# Reading mutations in a nanobody against a peptidase M15C protein

The target is a peptidase M15C domain-containing protein from unclassified Microviridae.

Target sequence: MSPSQSRSTLKPASEQLKPAPTLGAGLDVLVNWEFLKSPAHREQIHRAVRDGAHPHILVFEAALVHRLAKIGIPMFATEVWRDASRQDMLYVQGHSKARAGQSPHQYGLAVDIVHGVKAWDMPEKSWKMIGHIGKELASMNGIDIMWGGDFKSLWDPAHWEIRDWKTHKDRSKWPIIRQMSQKLRKSVMAAPPM

Starting nanobody, numbered sequentially rather than by an antibody scheme: EVQLVESGGGLVQPGGSLRLSCAASGRSIRGYIMGWFRQAPGQEREFVALIGLFGKSTDYSDSAKGRFTISRDNAKNTVYLQMNSLKPEDTGVYFCAARLPSSDGYDYWGQGTQVTVSS

All structures and outcomes here are computed, not measured: each effect reflects how a structure prediction model rates the interface.

## R30K and F54S

Problem: Binder R30 forms a salt bridge with target D121 and lies against M122 and P123. Binder F54 rests on target P123, E124, W127 and W155. How do R30K and F54S fare?

Solution: The modelled interface deteriorates sharply, and the starting design remains the incumbent. No reliable pose emerges. Lysine keeps the charge, so losing the aromatic ring is the likelier cause, though neither mutation is tested alone.

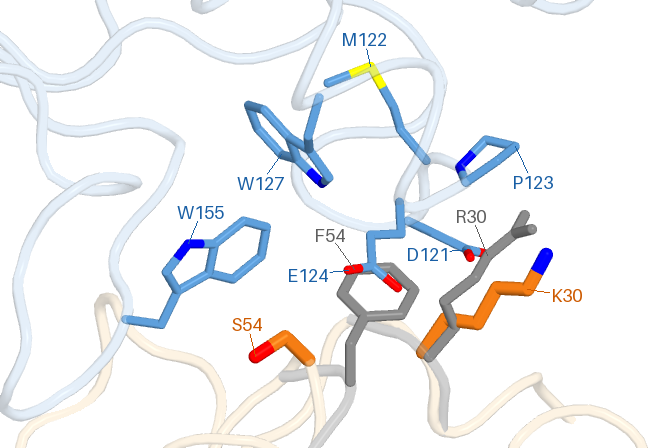
F54S and R30K on the earlier pose near target D121 and W155, with old side chains gray, new ones orange and target residues blue. Dashes in these pictures mark polar contacts in a single prediction; some don't hold up in repeat predictions, and the text doesn't count them.

## R27T, S28T and G105A

Problem: Binder R27 and G105 make no consistent contact, while S28 grazes target D121. What follows from R27T, S28T and G105A?

Solution: This design comes out ahead in the prediction and becomes the incumbent. T28 hydrogen-bonds to target D121, A105 meets target H95, and T27 stays uninvolved. Either new contact could explain the gain.

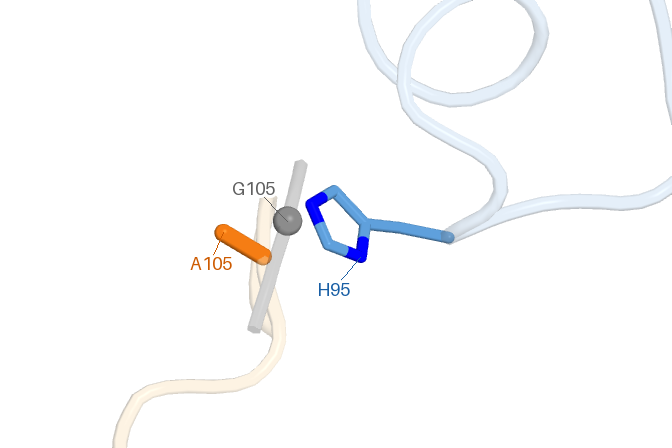
G105A beside target H95.

## R30A, F54L and P101M

Problem: Binder R30 pairs with target D121, F54 covers target P123, E124 and W155, and P101 leans on target W120. What do R30A, F54L and P101M do?

Solution: The design falls far behind in the prediction and cannot be placed with confidence. Removing a charge, an aromatic ring and a rigid proline together probably takes away too much support.

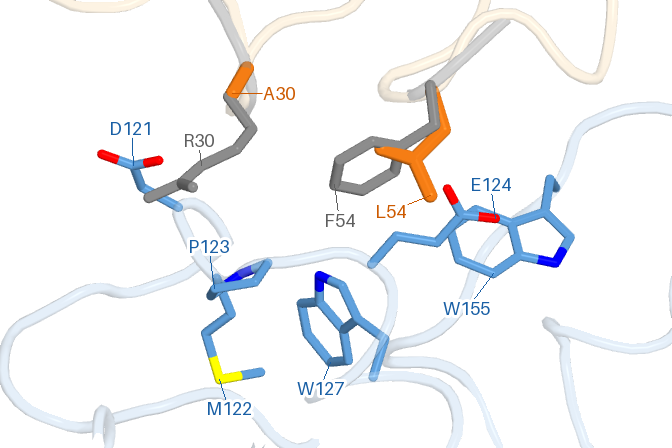
F54L and R30A on the earlier pose, near target D121, P123 and W155.

## R30N, I33V and L100R

Problem: Binder R30 contacts target D121, M122 and P123, I33 touches target L154, and L100 has no regular partner. How do R30N, I33V and L100R compare?

Solution: The modelled interface improves, and all three mutations carry forward. In a shifted pose, N30 hydrogen-bonds to target D121, V33 retains target L154, and R100 lies against target W120. Binder P101 gains target D156, S102 trades target W120 for a hydrogen bond to D112, and A105 leaves target H95.

The salt bridge at position 30 is evidently replaceable. Arginine's long, flat-tipped side chain may suit tryptophan, but the credit cannot be divided.

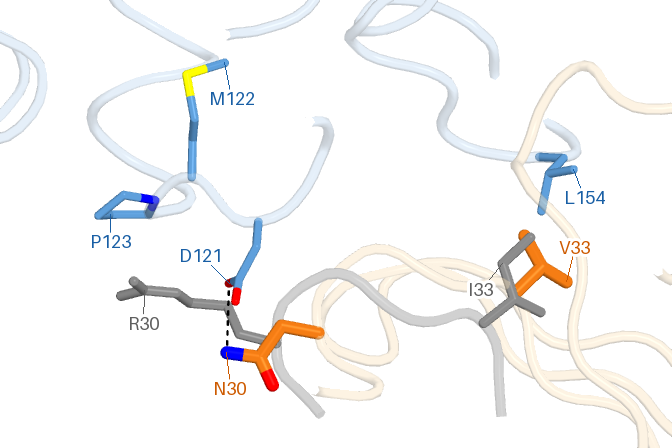
R30N and I33V with target D121, M122, P123 and L154.

## T28I and G31P

Problem: Binder T28 hydrogen-bonds to target D121, and G31 brushes target W120. What is the effect of T28I and G31P?

Solution: The design comes out behind in the prediction. The pose moves, with P31 against target W120 and I28 just reaching it. Binder R100 gains a salt bridge to target D112 and S102 meets target P104, but N30 loses its packing against target D121, as does L53 against target W155 and P157. Isoleucine cannot replace threonine's hydrogen bond, and proline may constrain the loop unfavorably.

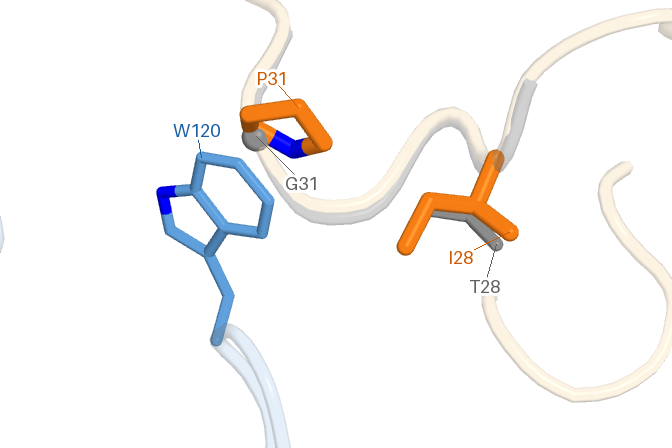
G31P and T28I near target W120, with the old binder laid onto the new pose.

## L50F, K56D and Y106F

Problem: Binder L50 skims target L154, and Y106 has no stable contact. Binder K56 lies along target W155 and forms a salt bridge with E124, close to the target's positive K128. What happens with L50F, K56D and Y106F?

Solution: The modelled interface deteriorates greatly, leaving no dependable pose. Aspartate might complement target K128, but repulsion from E124 plausibly outweighs that. Bulk at binder position 50 may also contribute.

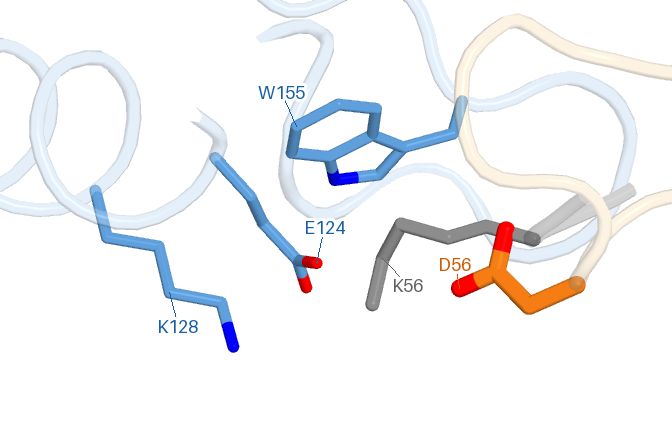
K56D on the earlier pose, with target E124, K128 and W155.

## K56Y, S57N and P101L

Problem: Binder K56 pairs with target E124, S57 hydrogen-bonds to the backbone of target S153 and W155, and P101 contacts target W120 and D156. Where do K56Y, S57N and P101L leave the design?

Solution: It lands far behind in the prediction, with its placement uncertain. The lost charge, crowding at position 57 or a less rigid CDR3 could each be responsible.

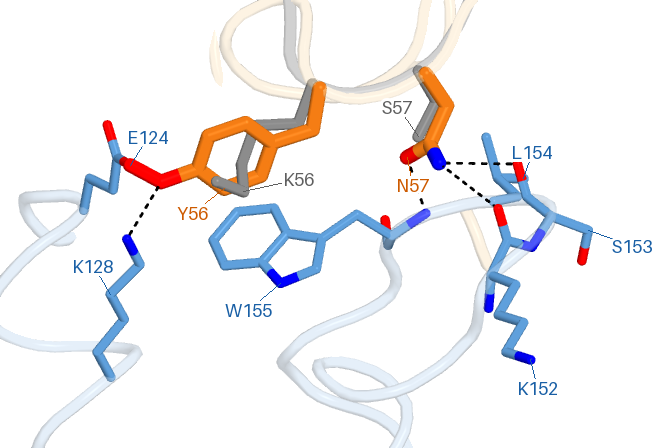
K56Y and S57N near target E124, S153 and W155.

## F54Y and S57T

Problem: Binder F54 sits against target P123, E124 and W155, while S57 bonds to the target backbone and touches L154. How does the interface respond to F54Y and S57T?

Solution: It deteriorates in the model. Y54 hydrogen-bonds to the backbone of target M122 and keeps W155, but gives up P123 and E124. Binder T57 preserves serine's bonds and adds packing against target S153. This suggests that tyrosine's new bond does not repay the lost ring contacts, although threonine may share the cost.

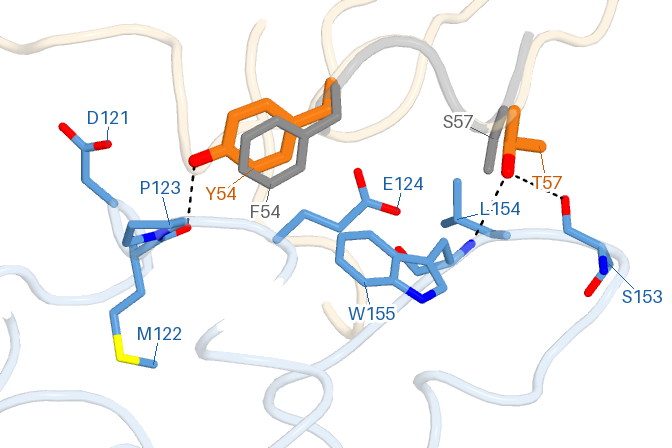
F54Y and S57T among target M122, P123, E124, S153 and W155.

## L50I, F54L and A105Y

Problem: Binder L50 and A105 lightly touch target L154 and L90, respectively, and F54 spans target P123, E124 and W155. What comes of L50I, F54L and A105Y?

Solution: The prediction puts this design behind the incumbent. I50 reaches target H95, and Y105 hydrogen-bonds to target R86 and rests on M89. However, L54 misses target P123, and binder S57 loses target L154. The added contacts apparently cannot offset these losses.

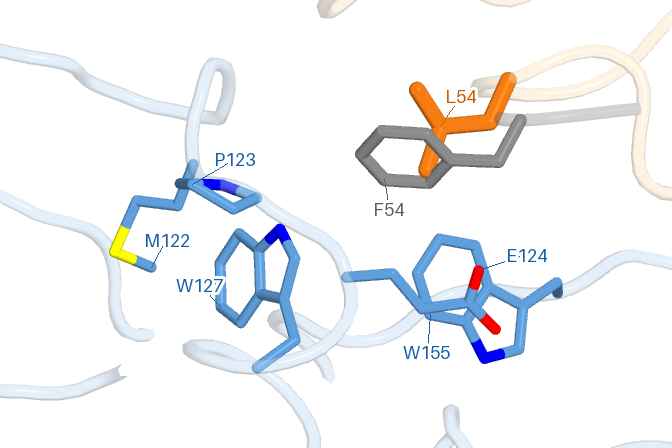
F54L beside target P123, E124 and W155.

## G31E, L50Q and R100H

Problem: Binder G31 and L50 make glancing contact with target W120 and L154, respectively, while R100 lies on target W120. How do G31E, L50Q and R100H perform?

Solution: The modelled interface deteriorates severely, with no trustworthy pose to explain why. Two mutations border target W120, so disturbed packing there is one possibility.

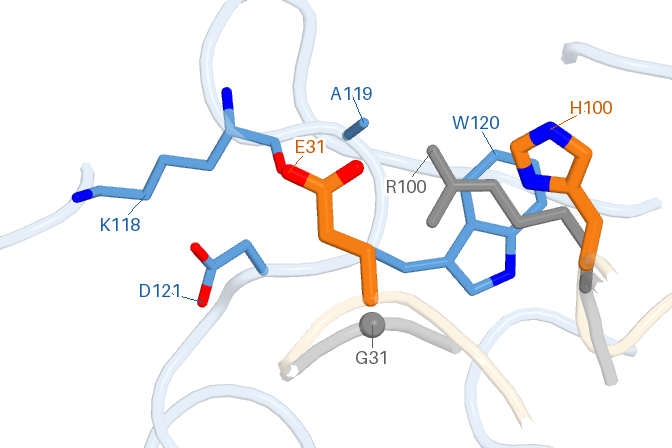
R100H and G31E on the earlier pose, near target W120 and D121.

## N30T, F54L and K56T

Problem: Binder N30 hydrogen-bonds to target D121, while F54 and K56 both engage target E124 and W155. What results from N30T, F54L and K56T?

Solution: The design trails far behind in the prediction. In an altered pose, T30 scarcely reaches target D121, L54 keeps target E124 and W155 without P123, and T56 has no lasting contact. Binder D104 gains a backbone hydrogen bond to target S96, but L53 leaves target P157 and S57 loses its bond to target W155. The shorter side chains seem unable to span this surface.

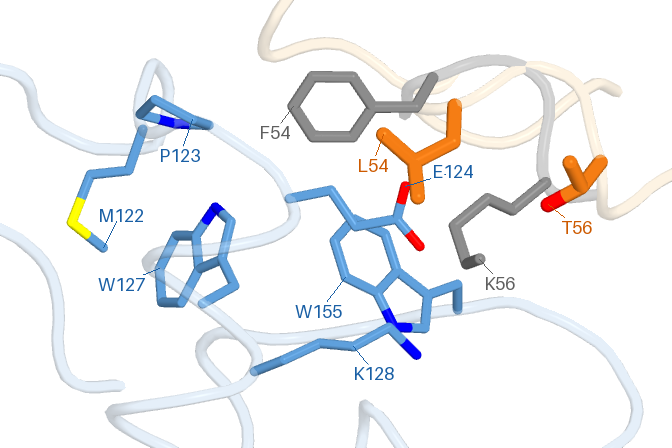
F54L and K56T with target P123, E124, K128 and W155.

## K56Y, S102L and D104Q

Problem: Binder K56 and D104 form salt bridges with target E124 and R82, respectively, and S102 hydrogen-bonds to target D112. What do K56Y, S102L and D104Q bring?

Solution: A large deterioration of the modelled interface follows, and the pose is unresolved. The new side chains can reproduce neither the salt bridges nor serine's hydroxyl bond, which probably accounts for it.

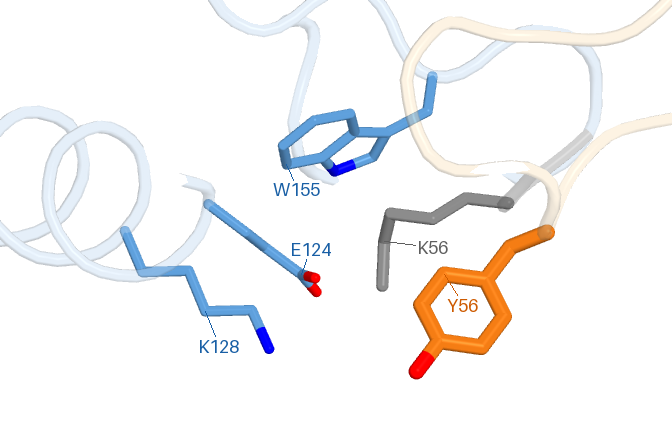
K56Y on the earlier pose, beside target E124, K128 and W155.

## G31S and D104I

Problem: Binder G31 sits at the edge of target W120, and D104 pairs with target R82. How do G31S and D104I fare?

Solution: The design comes out far behind in the prediction, without a credible pose. Isoleucine offers target R82 no countercharge, a likely penalty, though replacing glycine may matter too.

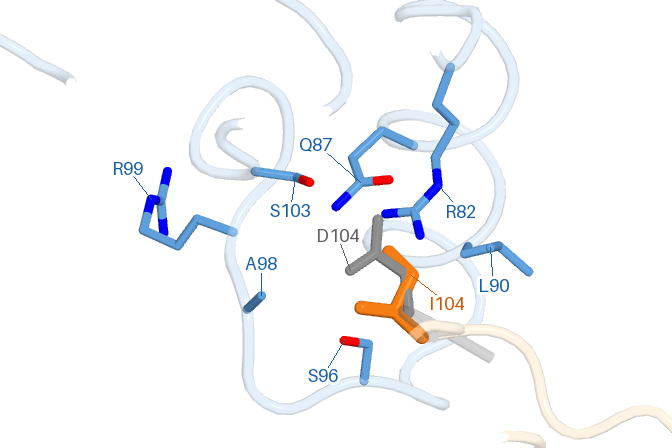
D104I near target R82, Q87 and L90.

## G31S, V33P and K56R

Problem: Binder G31 grazes target W120, V33 contacts target L154, and K56 engages target E124 and W155. What follows from G31S, V33P and K56R?

Solution: The modelled interface deteriorates steeply, and no placement is convincing. Keeping the positive charge is not enough here. Proline may distort the backbone at position 33, but the other mutations cannot be cleared.

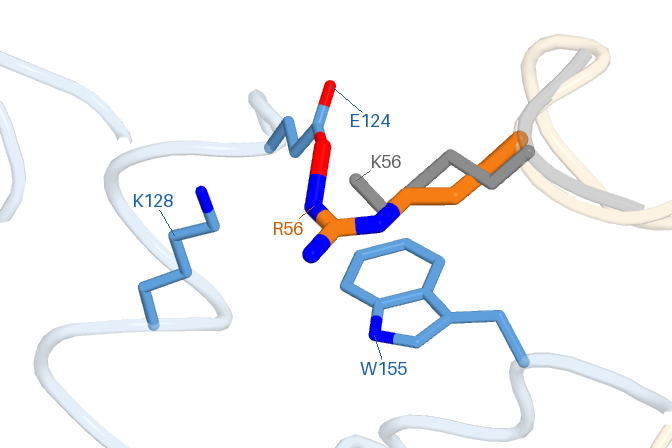
K56R with target E124, K128 and W155.

## N30E, L50Y and R100S

Problem: Binder N30 bonds to target D121, L50 brushes target L154, and R100 rests against target W120. What is the effect of N30E, L50Y and R100S?

Solution: The prediction leaves this design far behind, with no settled pose. Glutamate may repel target D121, tyrosine may crowd target L154, and serine offers target W120 little surface.

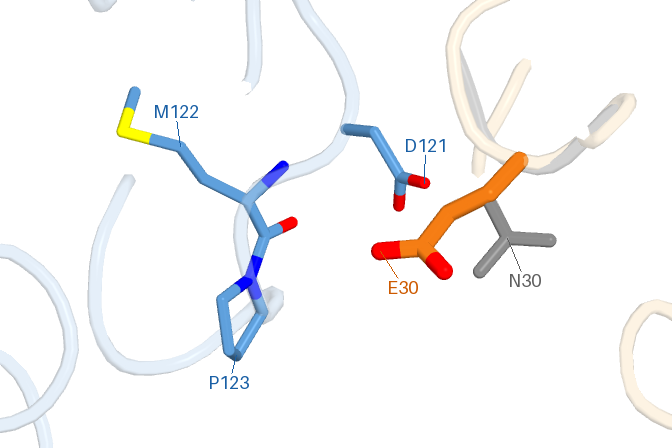
N30E on the earlier pose, near target D121, M122 and P123.

## G31T, L50K and G52M

Problem: Binder G31 just reaches target W120, while L50 and G52 skim target L154. What happens with G31T, L50K and G52M?

Solution: The modelled interface deteriorates heavily, and its contacts cannot be read reliably. The glycine sites may lack room for side chains, and lysine would bring a charge near the target's hydrophobic L154.

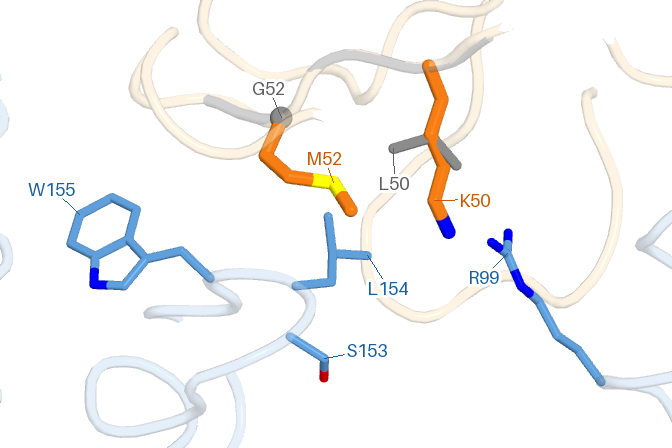
G52M and L50K on the earlier pose, near target R99, L154 and W155.

## L50V and S57G

Problem: Binder L50 lightly touches target L154, while S57 contacts that residue and hydrogen-bonds to the backbone of target S153 and W155. How do L50V and S57G compare?

Solution: The design comes out ahead in the prediction and becomes the incumbent. The pose adjusts: V50 settles against target L154, G57 only grazes target S153 and L154, and binder K56 gains a backbone-to-backbone hydrogen bond with target W155. Binder V33 and L53 lose target L154 and W155, respectively. Smaller residues may let the two backbones approach, though neither mutation is isolated.

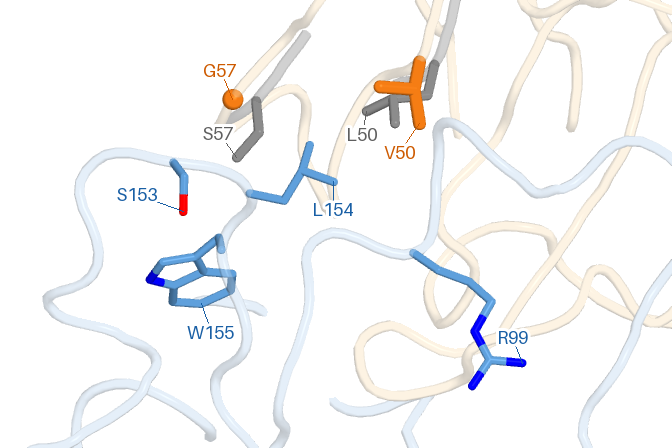
S57G and L50V beside target S153, L154 and W155.

## What this target wants from a binder

The best design carries R27T, S28T, R30N, I33V, L50V, S57G, L100R and G105A. It comes out far ahead of the start in the prediction, with a confidently modelled interface.

Final sequence: EVQLVESGGGLVQPGGSLRLSCAASGTTINGYVMGWFRQAPGQEREFVAVIGLFGKGTDYSDSAKGRFTISRDNAKNTVYLQMNSLKPEDTGVYFCAARRPSSDAYDYWGQGTQVTVSS

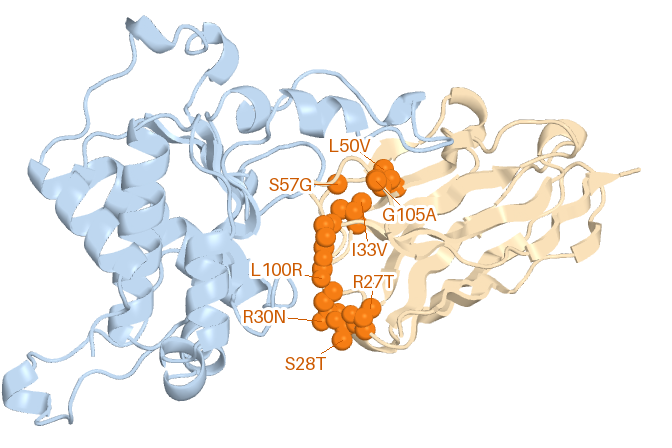
The final complex, with the target pale blue, the binder pale orange and side chains that differ from the start as orange spheres.

In the binder's CDR1, the predictions favor neutral hydrogen-bond donors, T28 and N30, facing target D121. In CDR2, they favor phenylalanine at 54 across target P123, E124 and W155, and lysine at 56 for target E124 and W155. Hydrophobic V50 and L53 meet target L154 and P157, with glycine at 57 alongside.

In CDR3, they favor the long R100 and rigid P101 against target W120, a hydroxyl at 102 for target D112, and an acid at 104 for target R82 and Q87. Aromatic Y106 rests on target H95.

Because mutations come in groups, the warnings are inferences. Every design that replaces binder G31, F54, K56, P101 or D104 falls behind, as does every design with an aromatic or polar residue at 50. The predictions favor avoiding those changes and preserving the aromatic packing and both salt bridges, even when a substitution offers extra contacts elsewhere.